# A nanobody against an acyl carrier protein, change by change

The target, an acyl carrier protein from Eubacteriales: MDRNEILNKLREIFSDKLKIVSNPEMVNESTNLSTDYNIDSMKVISLIVELEELFGISIDSEDITIETLTEVGKLITFIENGK

The starting nanobody: QVQLVESGGGLVQAGGSLRLSCAASGNINGFQILGWYRQTPGSQRELVATIPSIGGKPAGNTNYVDSVKGRFTISGDNAKNTVYLQMSSLKPEDTAVYYCNLLNIPFITRRIGVYWGQGTQVTVSS

Co-folded model of the target and the binder:
């Protein structure tokens, strides 16, 4: 799965599942969910659930920082490398 | 290492009540988000309620999915390291496996820890 395909799936998660983004086309690799969108505790946990379900990855203790989880470009790199 | 153990599930008639418990053990330091999720077969886990915590002490507002607002209450007991979900006015649609979840963000490393309990079945008969 290439980076653009990952980005498009993330846009779907942010818009349709988490409902934190009204215009998913505005999301790009420089987007920061913490500063650009008002992500809260429910949304952070829900994001982790959606990522594990959609990408088949396991986010366990100490594998990812909150900064990597919320910076879209870093998150894409994590997904791309994480299997 | 953090371990979560749920209890309190069971069979109840519609309109009834249950109280779920989630006991947390292990070394917890930093910011935490504790929550309850539920899942029916063939579906994703659905968020039910969350409560934030700093160093095991509640610190901020509870949050609920709209379908349970006014019926469910999440709370914590710092003396017992336990989080509760009080469920009232139960409906058959509340039938699911309920999972306790903890998200930990340590103050120094900021590497997130995600922990799940094994789940407890709640069945609401009509």
């Amino acid at each position: 799965m290439d980076r653009n395909e990952i980005l498009n799936k993330l846009r779907e998660i942010f818009s349709d599942k988490l409902k934190i983004v009204s215009n998913p086309e505005m999301v790009n690799e420089s987007t920061n969910l913490s500063t650009d969108y008002n992500i809260d505790s429910m949304k952070v946990i829900s994001l982790i659930v959606e990522l594990e379900e959609l990408f088949g990855i396991s986010i366990d203790s100490e594998d990812i920082t909150i900064e990597t989880l919320t910076e879209v470009g870093k998150l894409i790199t994590f997904i791309e490398n994480g299997k | 290492q953090v371990q979560l153990v749920e209890s309190g599930g069971g069979l109840v008639q519609a309109g009834g009540s249950l109280r779920l418990s989630c006991a947390a053990s292990g070394n917890i330091n930093g910011f935490q988000i504790l929550g309850w999720y539920r899942q029916t077969p063939g579906s994703q886990r659905e968020l039910v309620a969350t409560i934030p915590s700093i160093g095991g002490k509640p610190a901020g507002n509870t949050n609920y999915v709209d379908s349970v607002k006014g019926r469910f209450t999440i709370s914590g007991d710092n003396a017992k390291n336990t989080v509760y979900l009080q469920m009232s006015s139960l409906k058959p649609e509340d039938t699911a496996v309920y999972y306790c979840n903890l998200l930990n963000i340590p103050f120094i490393t900021r590497r997130i820890g995600v922990y799940w309990g094994q789940g407890t079945q709640v069945t609401v008969s009509s």

The target site combined a mostly hydrophobic helical face (S41, M42, V44, I45, I48, V49) with a stretch from I59 to L69 that mixes nonpolar residues with the acidic D60, E62, D63 and E67.

All structures and binding outcomes here came from computational prediction, not experiment. Numbering is sequential along each chain rather than by an antibody scheme. Every change was made in the nanobody and compared with the parent, the best design up to that point.

## The CDR3 loop

The first candidate, I112T, was expected to reduce affinity. It put a hydroxyl into a nonpolar CDR3 position, but neither it nor the starting design docked convincingly, so contacts could not explain the difference.

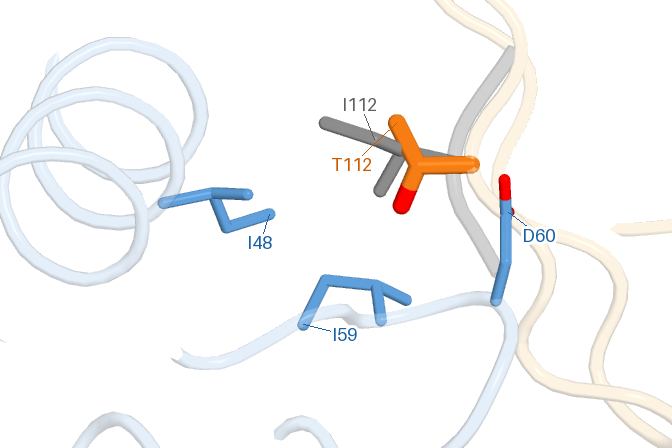
I112T near target I48, I59 and D60, with the old binder laid onto the new pose (old side chain gray, new orange, target blue). Here and below, any dashes link polar atoms that lie close in one sampled model; the text goes by what most predictions agree on, which may be fewer bonds.

Combining L103I, R110N, R111L and Y115R also lowered the expected affinity. The binding mode remained uncertain, and no single change could be blamed.

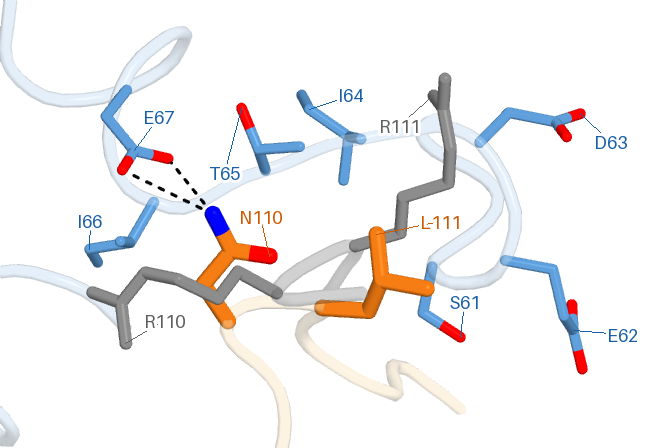
R110N and R111L beside target residues S61 to E67.

I112V was expected to enhance affinity, and this candidate became the parent. Where the isoleucine version had no settled placement, V112 rested against target I59 and I66 and formed a backbone-to-backbone hydrogen bond with target I64. Valine is shorter than isoleucine and lacks threonine's hydroxyl, which suggested that a compact nonpolar side chain let the backbones meet.

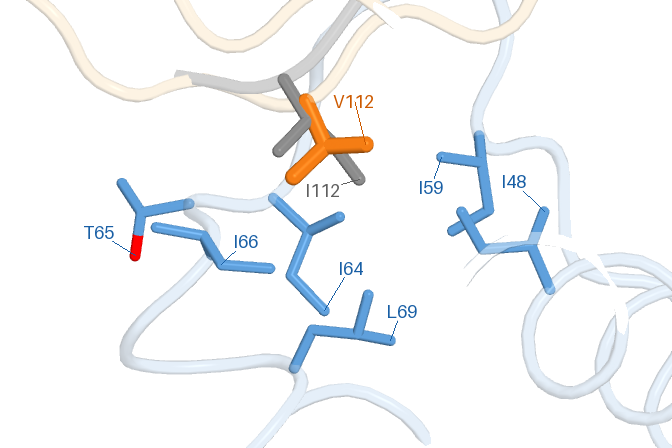
I112V among target I48, I59, I64, I66 and L69.

## CDR3 and the target's E62 to E67 stretch

Together, L103F, I105F, R110M and Y115H were expected to reduce affinity. In the parent, L103 lay against target V44 and I45, I105 against I66, and R110 against I66 and E67, while Y115 hydrogen-bonded to E62. The candidate had no reliable placement, and the effects of added bulk and lost charge could not be separated.

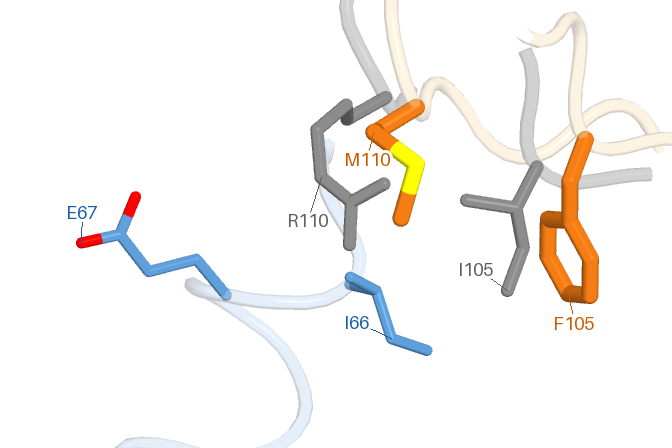
R110M and I105F near target I66 and E67.

R110F alone lowered the expected affinity. The parent's arginine had packed along target I66 and E67, hydrogen-bonded backbone to backbone with I66, and formed a salt bridge with E67. Phenylalanine offered bulk without charge, and the docking became uncertain.

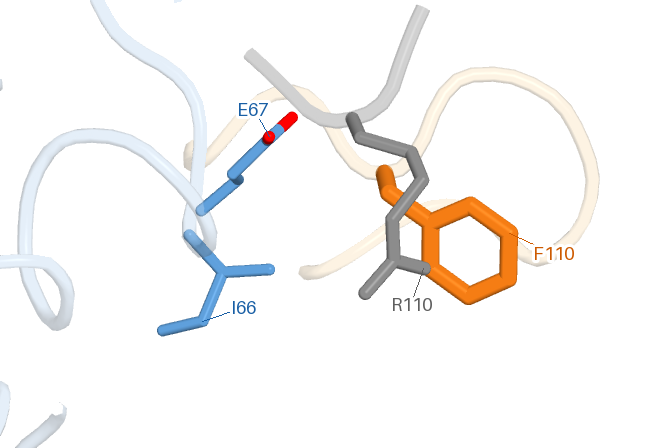
R110F beside target I66 and E67.

Reduced affinity was also predicted for R110G, which left no dependable binding mode. Glycine removed the side chain that had reached target E67, and probably loosened the backbone next to I66.

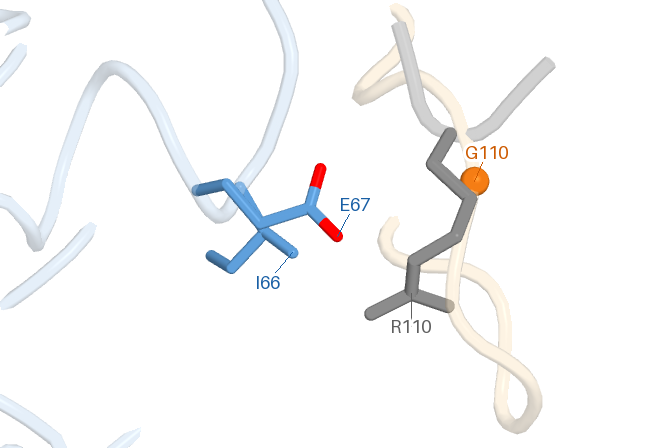
R110G beside target I66 and E67.

With Y115L, affinity was expected to fall. Leucine could not replace tyrosine's hydrogen bond to target E62, and the complex became poorly defined. This acidic edge seemed to prefer a hydrogen-bond donor.

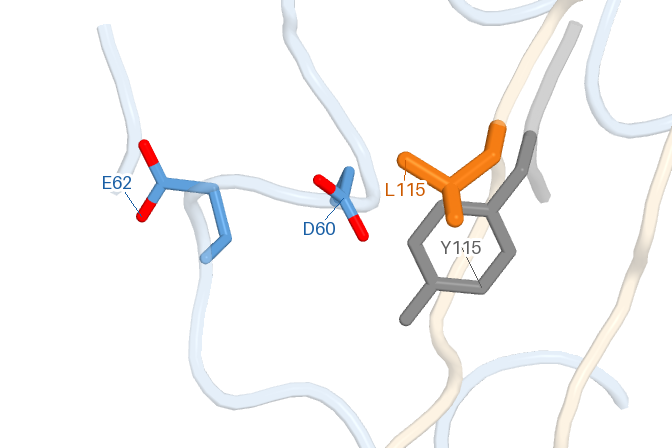
Y115L near target D60 and E62.

R110I was expected to reduce affinity and likewise unsettled the docking. Since aromatic, minimal and aliphatic replacements had all fared worse, arginine's charge pairing with target E67 was the likeliest missing ingredient.

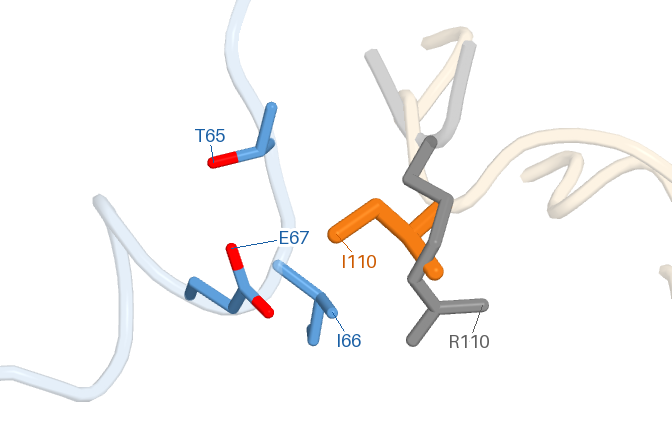
R110I beside target T65, I66 and E67.

For T109P, the prediction was lower affinity with no trustworthy placement. T109 had only grazed target T65, so lost contact explained little. Proline may have distorted the backbone just ahead of R110.

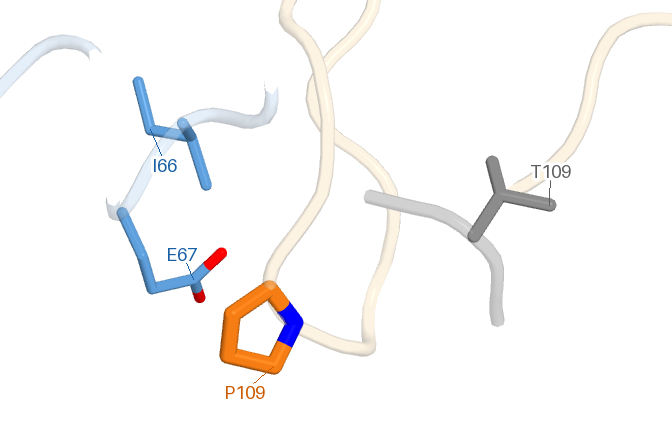
T109P near target I66 and E67, with the variant laid onto the earlier design's pose.

## CDR2 and the flanks of CDR3

K57I, in CDR2, was expected to leave affinity about the same, and the parent stayed. Neither lysine nor isoleucine made a lasting contact with the target.

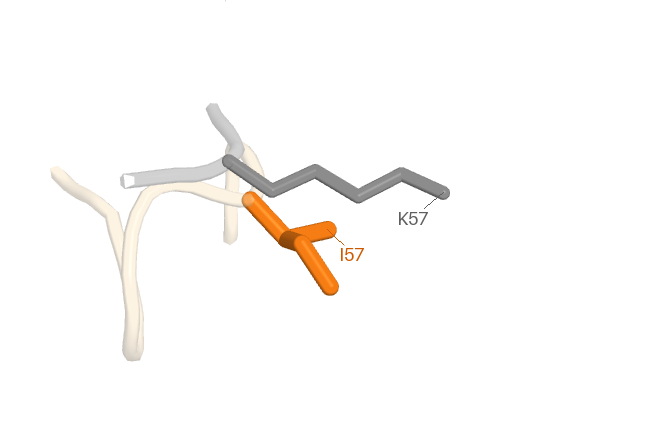
K57I, with no target residue close enough to draw.

R111L made little difference to expected affinity and was not kept. Arginine had packed against target E62 and hydrogen-bonded to the backbone of D63. Leucine touched E62, I64 and T65 instead, while the binder's L103 lost contact with target V44. The gains and losses apparently balanced, so this arginine looked more replaceable than its neighbour.

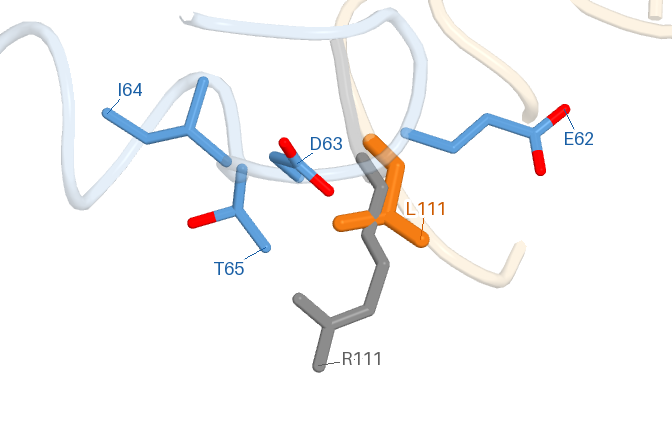
R111L beside target E62, D63, I64 and T65.

I105T was expected to reduce affinity. Isoleucine had rested on target I66, whereas the threonine version could not be placed with confidence. A smaller, polar side chain was probably a poor cover for that hydrophobic residue.

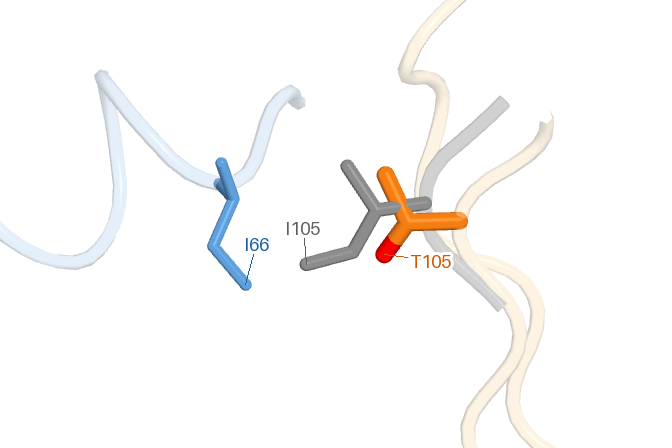
I105T near target I66.

## The three CDRs, the helical face and the I59 loop

The combination of I28L, P52D, V114L and Y115R was expected to enhance affinity, and it became the parent. Position 28 made no steady contact before or after, while D52 brushed target S41, which proline had not. L114 kept valine's packing on target I48 and added a backbone hydrogen bond to D60. R115 traded tyrosine's hydrogen bond with target E62 for packing and a salt bridge with D60, and R111 moved from packing on E62 to a salt bridge with D63.

The added charge pairing plausibly suited this acidic loop, but no change was isolated. Y115R had also appeared in an earlier combination that fared worse.

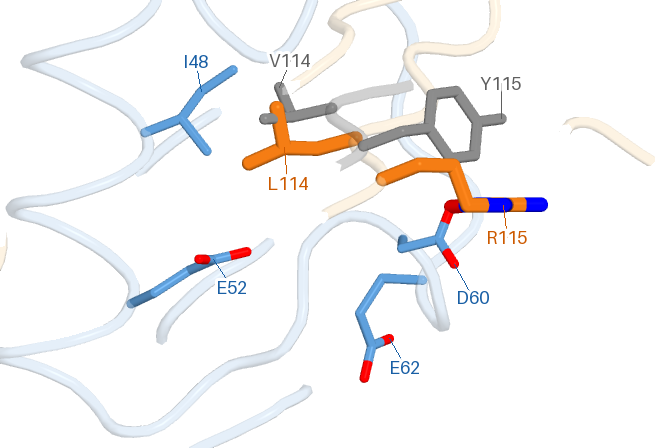
V114L and Y115R near target I48, E52, D60 and E62.

L34V, in CDR1, was expected to enhance affinity greatly and was carried forward. Neither leucine nor valine held a contact with the target, but the interface shifted. The binder's I33 gained packing on target V44, and L114 gained a backbone-to-backbone hydrogen bond with target I59. R111 returned to target E62, giving up its packing and salt bridge with D63, and V112 lost contact with I59. The smaller side chain may have let the loops settle differently, though the contacts alone did not explain so large a gain.

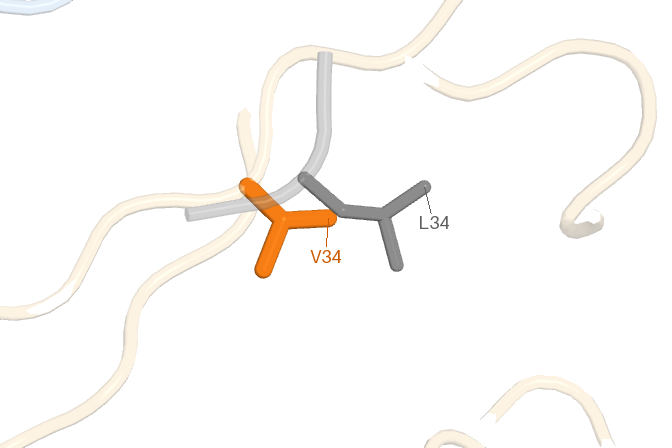
L34V, with no target residue close enough to draw.

Expected affinity dropped with V112L. Leucine kept valine's backbone bond to target I64 and its packing on I66, and also touched I64, T65 and L69. However, the binder's L114 exchanged its backbone pairing with target I59 for a hydrogen bond to D60. The larger residue probably nudged the loop out of alignment, consistent with valine's earlier advantage over isoleucine.

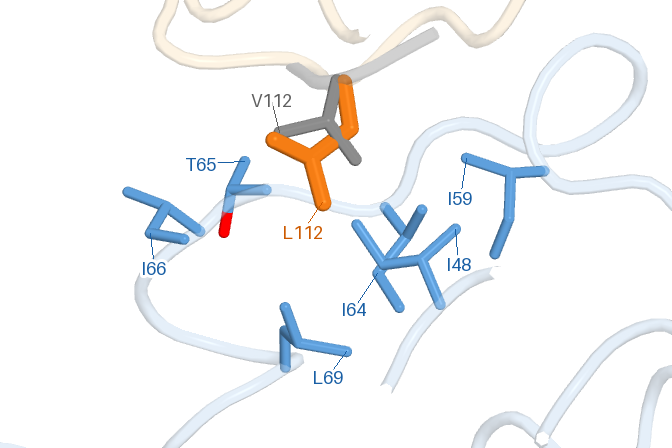
V112L among target I59, I64, T65, I66 and L69.

N101D was expected to reduce affinity sharply, and the docking was no longer reliable. Asparagine had only skimmed target I45 and V49. Aspartate is nearly the same size, so the likely cost was a negative charge beside a hydrophobic patch on an already acidic protein.

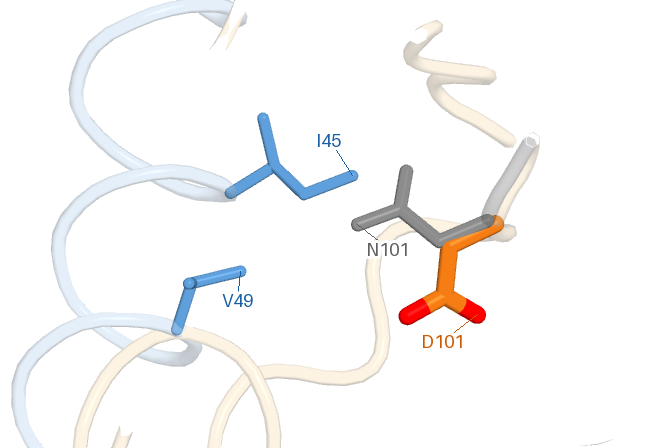
N101D near target I45 and V49, with the variant laid onto the earlier design's pose.

## What this target wants from a binder

The best design carried I28L, L34V, P52D, I112V, V114L and Y115R. It had a confidently modelled interface and was expected to bind far more strongly than the start.

Its sequence: QVQLVESGGGLVQAGGSLRLSCAASGNLNGFQIVGWYRQTPGSQRELVATIDSIGGKPAGNTNYVDSVKGRFTISGDNAKNTVYLQMSSLKPEDTAVYYCNLLNIPFITRRVGLRWGQGTQVTVSS

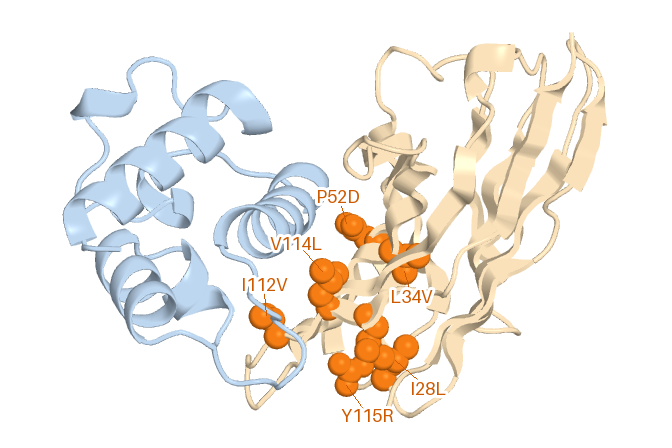
The whole final complex, target pale blue and binder pale orange, with side chains that differ from the start as orange spheres.

The predictions favored nonpolar cover for the target's helical face. The binder's I33, L103 and L114 covered target V44, I45 and I48 between them, and framework Y37 and W116 met V49. Binder L47, T50 and N63 gathered at target M42, while D52 hydrogen-bonded to S41. Most of these contacts were never tested singly.

Along the target's acidic stretch, the predictions favored backbone pairing, with binder R110, V112 and L114 bonded to target I66, I64 and I59 respectively. The preferred side chains were arginine at 110 for target E67, a compact valine at 112, and a hydrophobe at 105 for target I66. Arginine at 115 paired with target D60, though it arrived alongside other changes. Valine at 34 was strongly favored without steadily touching the target, and positions 57 and 111 each tolerated a nonpolar swap.

The predictions disfavored uncharged replacements at 110, a larger or polar residue at 112, threonine at 105, proline at 109, leucine at 115 and, most strongly, a negative charge at 101.